# Editing a nanobody against MntR

Our target was the transcriptional regulator MntR from Desulfovibrionaceae.

Target sequence: MQKPDVAKQPALTPVLENYLEVIFRIEAKDGAVRASSIADMANVTRSTVTGAVKLLKDMGYVEYSPYSLIYLTDKGKDIGRKIAHRHFVFGAFLEKILMLNPEDADVTACALEHVVPEHIVQRLGEFVLFLKSRPEMWSDWQETFKRENIFKSSHTAATIAETLGGKRRGS

Starting nanobody, numbered sequentially rather than by an antibody scheme: QVQLVESGGGLVQSGDSLRLSCTASGRTLSDLLVGWYRQAPGKRRELVADIFPSGFTNYADSVKGRFTISRDNTKDTVYLQMNSLKPEDTAVYYCNAIDLRRDESYWGKGTQVTVSS

This is the structural model for those sequences.
């Protein structure tokens, strides 16, 4: 059986998207991107980073010469901004709103940013900004969570349904 | 067929303010990631500020506290309010818009901002 030879440009993989996000974050923080900084942040070897960066260069996302700084192209910046925004939205939701462990929130945000459709990311971001714009609701949520440990003590299906459906929830 | 149009550039003195505007033909800006880039002679084009469809904004460290990006959906316009301008802000300023669902990027032709001492 002969497969048709379809000429397609290689798509960014989630792994390569992660490298673009890392490069974007380092550039924003330090102004200059070295392979060693990427290796440290991504917890991989420098040879692994060099391989990924060369592939990103061939795809038009970075500018790179051996032993020099790494620069994002406009195309690379576009993707980096998109992924960084997704990471920030999920990170803010998981860590700041749900008050989860920062490391768990970051790892989970990294996993989610590649699979969630853009319109859902947009709606979650709108919700995060809405809560931040209402400091009284935000403080009330945080105080209630810390005082009552609400998710640890009321996570059964019956308890959750009662909480969401009840008209007499203490107000 | 999307075309972005910048306006509001010009020559000003250090400490002055300018407001740049970006509009589009062919589609609305409200569902796009819109950003302002600038390029000074001999330098790389750099992102100055952007605003996501979600409402999140980002700024380059060099402009934080002085520049504000905003979106007016009733006028389908994105603004860059530039306060406390410095000679270092002299550049051609470009509007950029990205359709995040299609990964399509659009560029304006740029508007010159010149800040004299």
């Amino acid at each position: 059986m002969q497969k048709p030879d379809v000429a397609k440009q290689p798509a960014l993989t989630p792994v390569l998207e992660n490298y673009l996000e890392v490069i974007f974050r380092i550039e924003a923080k330090d102004g200059a991107v070295r392979a060693s900084s990427i290796a440290d942040m991504a917890n991989v070897t420098r040879s692994t980073v060099t391989g990924a960066v060369k592939l990103l260069k061939d795809m038009g996302y970075v500018e790179y010469s051996p032993y020099s700084l790494i620069y994002l192209t406009d195309k690379g910046k576009d993707i980096g901004r998109k992924i960084a925004h997704r990471h920030f939205v999920f990170g803010a939701f998981l860590e700041k709103i749900l008050m989860l462990n920062p490391e768990d929130a970051d790892v989970t945000a990294c996993a989610l940013e590649h699979v969630v459709p853009e319109h859902i990311v947009q709606r979650l971001g709108e919700f995060v900004l809405f809560l931040k714009s209402r400091p009284e609701m935000w403080s009330d949520w945080q105080e209630t969570f810390k005082r009552e440990n609400i998710f640890k003590s009321s996570h059964t299906a019956a308890t959750i349904a009662e909480t969401l459906g009840g008209k007499r929830r203490g107000s | 067929q999307v075309q972005l149009v910048e306006s509001g550039g010009g020559l000003v003195q250090s400490g002055d303010s300018l407001r740049l505007s970006c509009t589009a033909s062919g589609r609305t800006l409200s569902d796009l990631l819109v950003g302002w880039y600038r390029q000074a002679p001999g330098k790389r084009r750099e992102l100055v500020a952007d605003i996501f469809p979600s409402g999140f904004t980002n700024y380059a460290d060099s402009v934080k506290g002085r520049f504000t990006i905003s979106r007016d959906n009733t006028k389908d316009t994105v603004y860059l309010q530039m306060n406390s301008l410095k000679p270092e802000d002299t550049a051609v300023y470009y509007c950029n818009a990205i359709d995040l669902r299609r990964d399509e990027s659009y560029w304006g032709k740029g508007t010159q901002v010149t800040v004299s001492s």

Every structure and every effect on binding that follows came from a prediction, not from a laboratory measurement.

## 1. N96E

We began with N96E, and its predicted consequence for complex formation was a large loss. The binder's N96, in CDR3, had only grazed the target's R81, and with glutamate there the model found no convincing way to dock the nanobody. You might expect an acid to suit an arginine, but R81 already had a salt bridge with the binder's D50. Perhaps another negative charge was hard to accommodate there. The starting design remained the incumbent, our best so far.

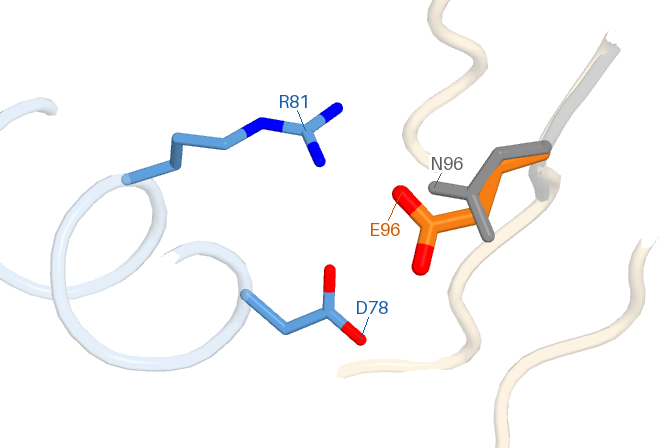
N96E laid onto the earlier pose beside the target's D78 and R81, with the old side chain in gray, the new one in orange and target residues in blue. Each close-up shows one of several predicted models, with close polar atoms joined by dashes; the text goes by what most predictions agree on, which may be fewer bonds.

## 2. S54E

Basically, S54E pushed predicted binding upward. In CDR2, the serine had hydrogen-bonded to the target's H85 and rested against Q122 and G125. Glutamate kept the hydrogen bond and the G125 contact, trading Q122 for E126 and L129, while the binder's F52 came away from the target's R81. The longer side chain probably helped by covering more of the helical surface while still offering histidine a polar partner. This design became the incumbent.

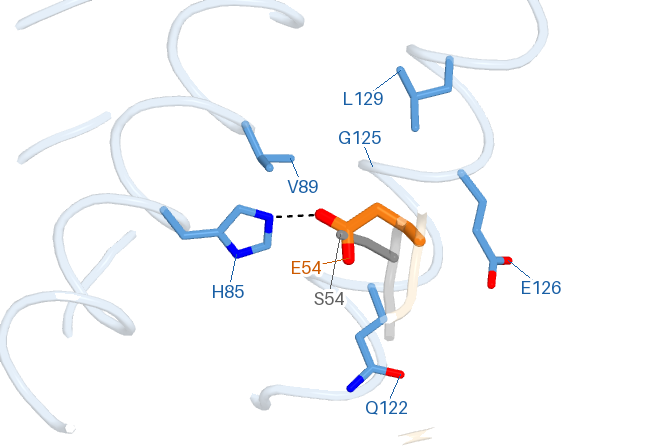
S54E with the target's H85, V89, Q122, G125, E126 and L129.

## 3. F56S

When F56S was introduced, the modelled complex was much weaker. The CDR2 phenylalanine had lain across the target's F88, V89, G125, V128 and L129, a largely hydrophobic patch. Serine managed only a brush with F88, and the backbone of the binder's L100 also lost its hydrogen bond to the target's K82. A small polar group presumably could not cover that greasy surface, so F56 stayed.

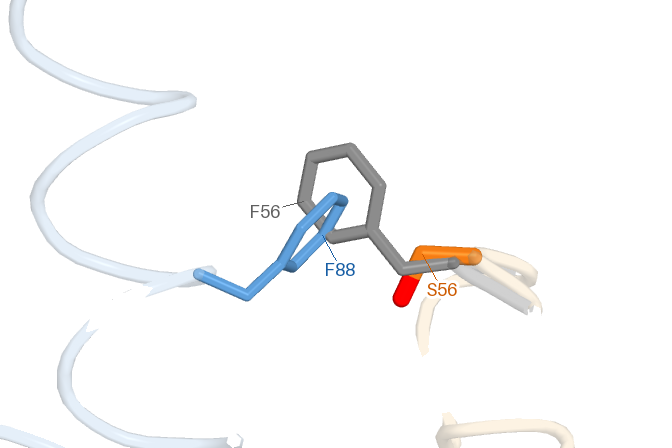
F56S near the target's F88, with the old binder laid onto the new pose.

## 4. F52V

What F52V did to predicted binding was weaken it sharply. This CDR2 phenylalanine had leaned on the target's H85, and the valine variant gave no reliable pose. That left no new contacts to inspect, but a short, branched side chain may be a poor substitute for a flat ring against histidine. We kept the incumbent.

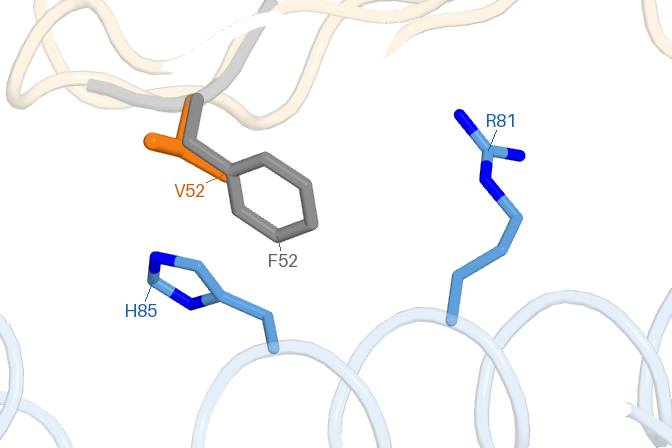
F52V laid onto the earlier pose, with the target's R81 and H85.

## 5. R101S

Next came R101S, and the computed result for the complex was a loss. The arginine in CDR3 had reached the target's E118 and H119, whereas serine made no lasting contact. Length probably mattered, and so perhaps did a positive charge near E118, although no salt bridge was seen. The edit was dropped.

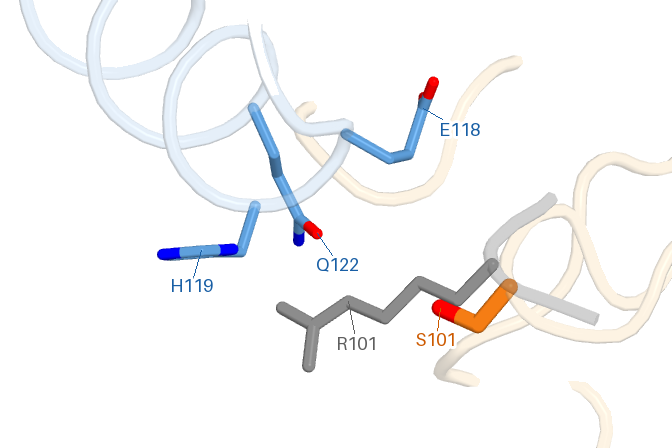
R101S with the target's E118, H119 and Q122.

## 6. F52L

F52L drove predicted binding a long way down. The phenylalanine's contact with the target's H85 gave way to a complex the model could not place with any certainty. Leucine is larger than valine and still hydrophobic, so greasiness alone seemed insufficient here. F52 was retained.

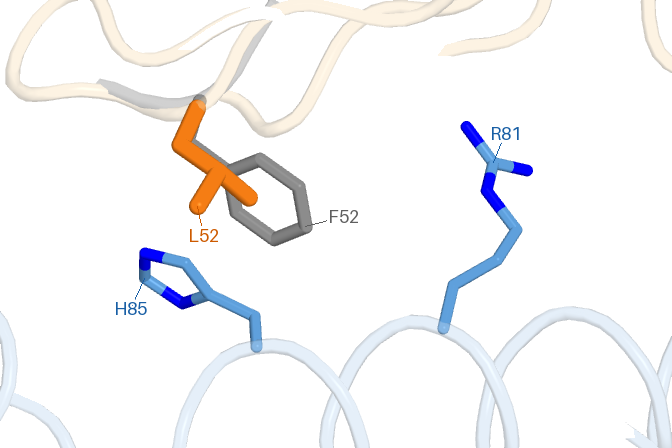
F52L laid onto the earlier pose, alongside the target's R81 and H85.

## 7. G35N

With G35N in place, the complex was predicted to be far weaker. The glycine, in CDR1, had been just within reach of the target's R81, and asparagine yielded no trustworthy pose. Glycine has no side chain, so its contribution may have been the room it left around that arginine. The incumbent stood.

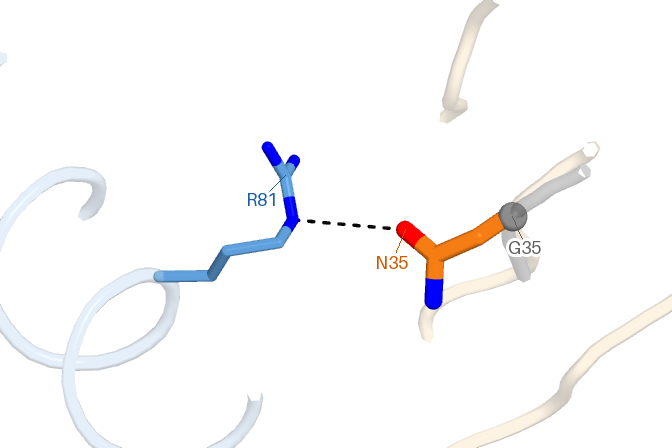
G35N beside the target's R81.

## 8. N58M

What N58M did to modelled binding was strengthen it. The CDR2 asparagine had no steady partner, but methionine nestled against the target's F24, R81, A84 and F88. A flexible, nonpolar side chain is a natural fit for aromatic rings, an alanine and the stalk of an arginine.

The pose also shifted. The binder's F52 gained the target's F88, F56 gained A92, and the backbone of E54 formed a hydrogen bond to K132. In exchange, the binder's E54 left the target's E126, F56 left L129, and L100 lost its backbone bond to K82. The benefit may therefore have come from both the new packing and the rearrangement. The incumbent now carried S54E+N58M.

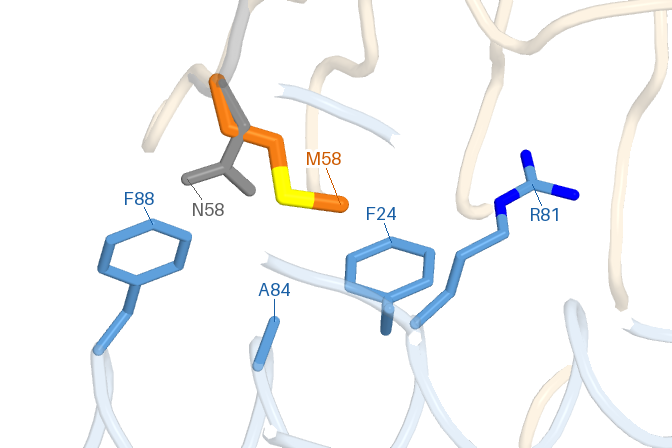
N58M with the target's F24, R81, A84 and F88, the old binder laid onto the new pose.

## 9. E54T

Then we had E54T, and its predicted consequence was a large loss of binding. In this pose, glutamate had hydrogen-bonded to the target's H85, touched H85, V89 and G125, and bonded to K132 through its backbone. Threonine kept only G125, and the binder's M58 slipped off the target's A84. Serine had managed the H85 bond earlier, so shortness alone was an unlikely explanation, and threonine's branching may have positioned its hydroxyl badly. E54 stayed.

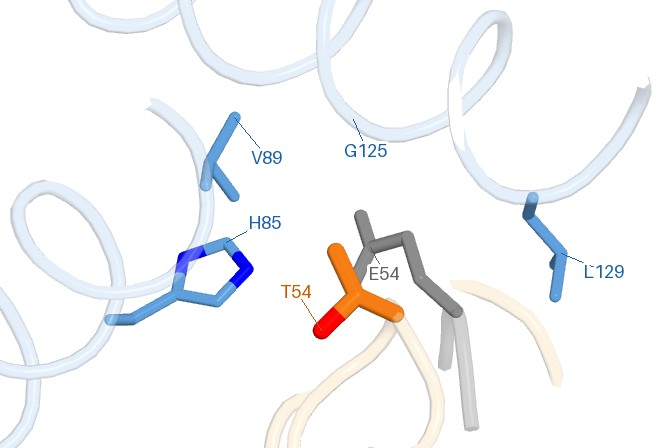
E54T with the target's H85, V89, G125 and L129.

## 10. R101Y

Basically, R101Y moved predicted binding downward. The arginine had by now settled against the target's Q122, while tyrosine lay against E118 and H119. Elsewhere, the binder's F56 regained the target's L129, I98 met K82, and the D99 backbone bonded to K82. But the binder's F52 lost the target's F88, M58 lost F24, and E54 lost its backbone bond to K132.

Notice that those were all contacts that had arrived with N58M. With serine also faring worse, arginine's flexible reach or its charge seemed useful, and we kept it.

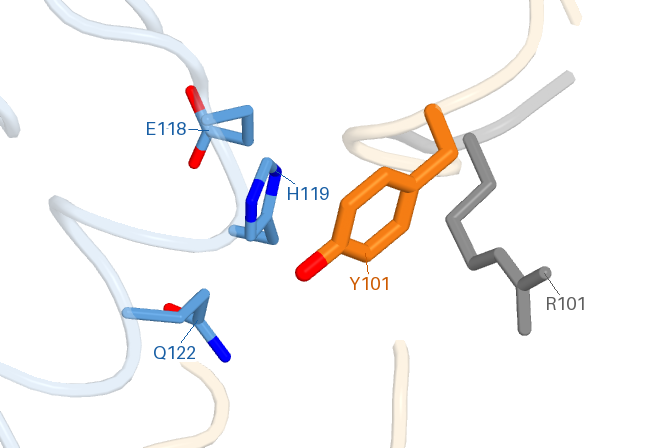
R101Y with the target's E118, H119 and Q122, the old binder laid onto the new pose.

## 11. L100F

When L100F was introduced, the computed complex was weaker. The CDR3 leucine had rested on the target's K82 and H85, and phenylalanine kept both and added E118. The contacts did not explain the decline, a reminder that touching more of the target need not help. The incumbent was unchanged.

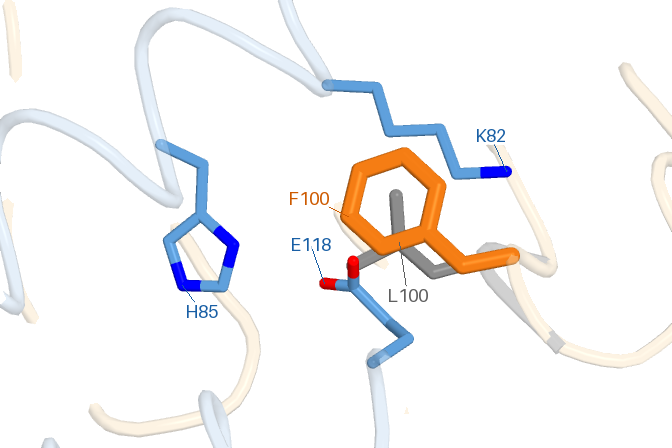
L100F with the target's K82, H85 and E118, the old binder laid onto the new pose.

## 12. P53R

What P53R did to predicted binding was improve it. The CDR2 proline had only skimmed the target's L129. Arginine lay against that leucine and hydrogen-bonded to both the side chain and the backbone of the target's Q122. It probably suited this spot because its long stalk could cover a nonpolar residue while its tip donated hydrogen bonds. The incumbent became P53R+S54E+N58M.

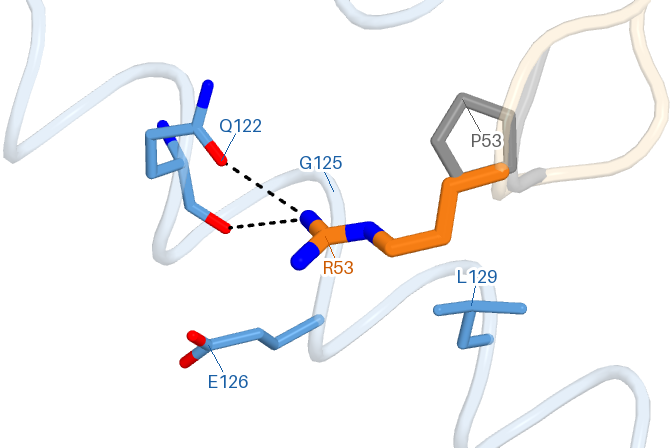
P53R with the target's Q122, G125, E126 and L129.

## 13. F52L

We returned to F52L on this newer background, and the predicted effect on the complex was a large loss. Leucine touched the target's H85 and F88, just as phenylalanine had. The differences lay elsewhere: the binder's R45 lost its salt bridge to the target's D74, R53 lost its bond to the Q122 side chain, and E54 no longer sat snugly against H85. Taken with the earlier substitutions here, this suggested that the ring helped seat the whole nanobody. F52 stayed.

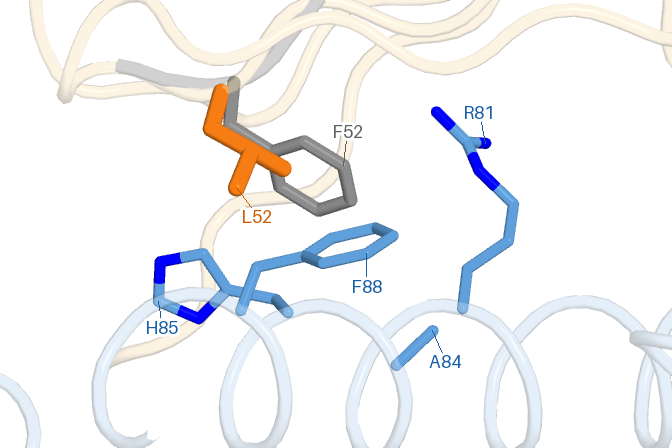
F52L with the target's R81, A84, H85 and F88.

## 14. E54Y

E54Y sent modelled binding steeply downward. Tyrosine kept glutamate's contacts with the target's G125 and L129 and added V89, but gave up H85 and the backbone bond to K132. The binder's R53 also lost its hydrogen bonds to the target's Q122, and L47 parted from R81. The ring apparently sacrificed polar interactions and unsettled its neighbor, so we kept the incumbent.

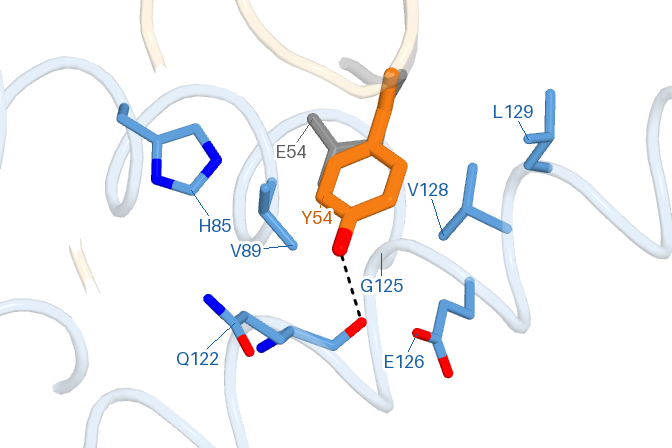
E54Y with the target's H85, V89, Q122, G125, E126, V128 and L129.

## 15. E54W

With E54W introduced, the predicted complex was much weaker. Tryptophan spread over the target's H85, F88, V89 and L129, without glutamate's hydrogen bonds to H85 and K132. The binder's L33 moved from the target's R81 to H85, F52 picked up A84, and R53 again let go of Q122. Threonine, tyrosine and tryptophan had all lost the H85 hydrogen bond, which suggested that extra packing could not replace it. E54 was retained.

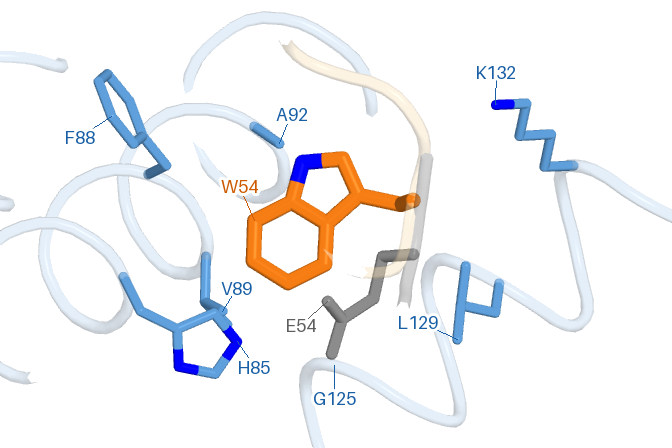
E54W with the target's H85, F88, V89, A92, G125, L129 and K132.

## 16. D103Q

What D103Q did to predicted binding was leave it about as it was. The CDR3 aspartate had formed a salt bridge with the target's K82, and neutral glutamine simply rested against that lysine. The charge pair evidently added little, perhaps because water competed for it. The incumbent kept D103.

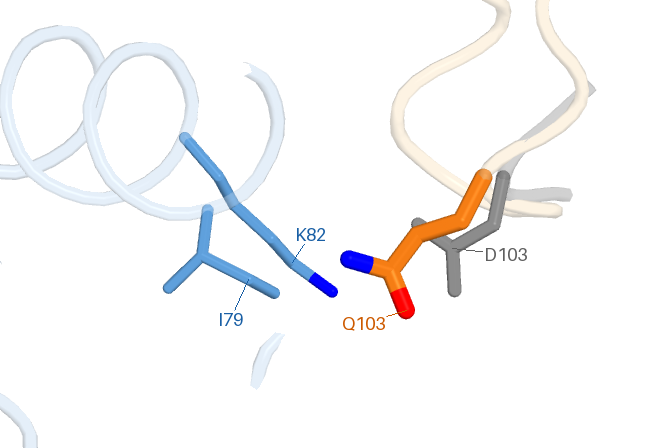
D103Q with the target's I79 and K82.

## What this target wants from a binder

The best design carried P53R+S54E+N58M, all in CDR2. It was predicted to bind far better than the starting nanobody, and its interface was modelled with confidence.

Final sequence: QVQLVESGGGLVQSGDSLRLSCTASGRTLSDLLVGWYRQAPGKRRELVADIFREGFTMYADSVKGRFTISRDNTKDTVYLQMNSLKPEDTAVYYCNAIDLRRDESYWGKGTQVTVSS

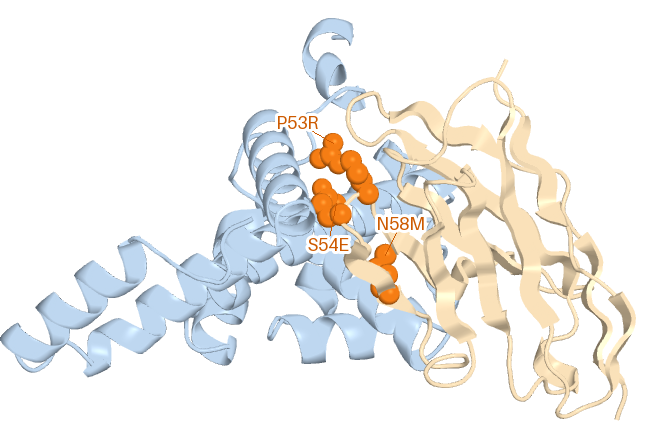
The whole final complex, with the target in pale blue, the binder in pale orange and side chains that differ from the start as orange spheres.

So what should you take away? The predictions favored a CDR2 that mixed hydrophobic cover with well-placed hydrogen bonds. The nonpolar part came from the binder's aromatic F52 on the target's H85 and F88, F56 on F88, V89 and A92, and flexible M58 among F24, R81, A84 and F88. For the polar part they favored long side chains, with the binder's E54 bonding to the target's H85 and R53 to Q122.

The target's R81 was a hub, held by a salt bridge from the binder's D50 and hydrogen bonds from Y37 and N96, with L33, L47 and I98 around it. In the framework, the binder's R44 and R45 paired with the target's E63 and D74. Of these binder positions only 96 was edited, so the importance of the others remained untested. In CDR3, the predictions preferred leucine to phenylalanine at 100 and arginine to serine or tyrosine at 101, while accepting glutamine at 103.

They argued against replacing the binder's rings at 52 and 56 with smaller side chains, putting threonine or a bulky aromatic at 54, and crowding the target's R81 with asparagine at 35 or glutamate at 96.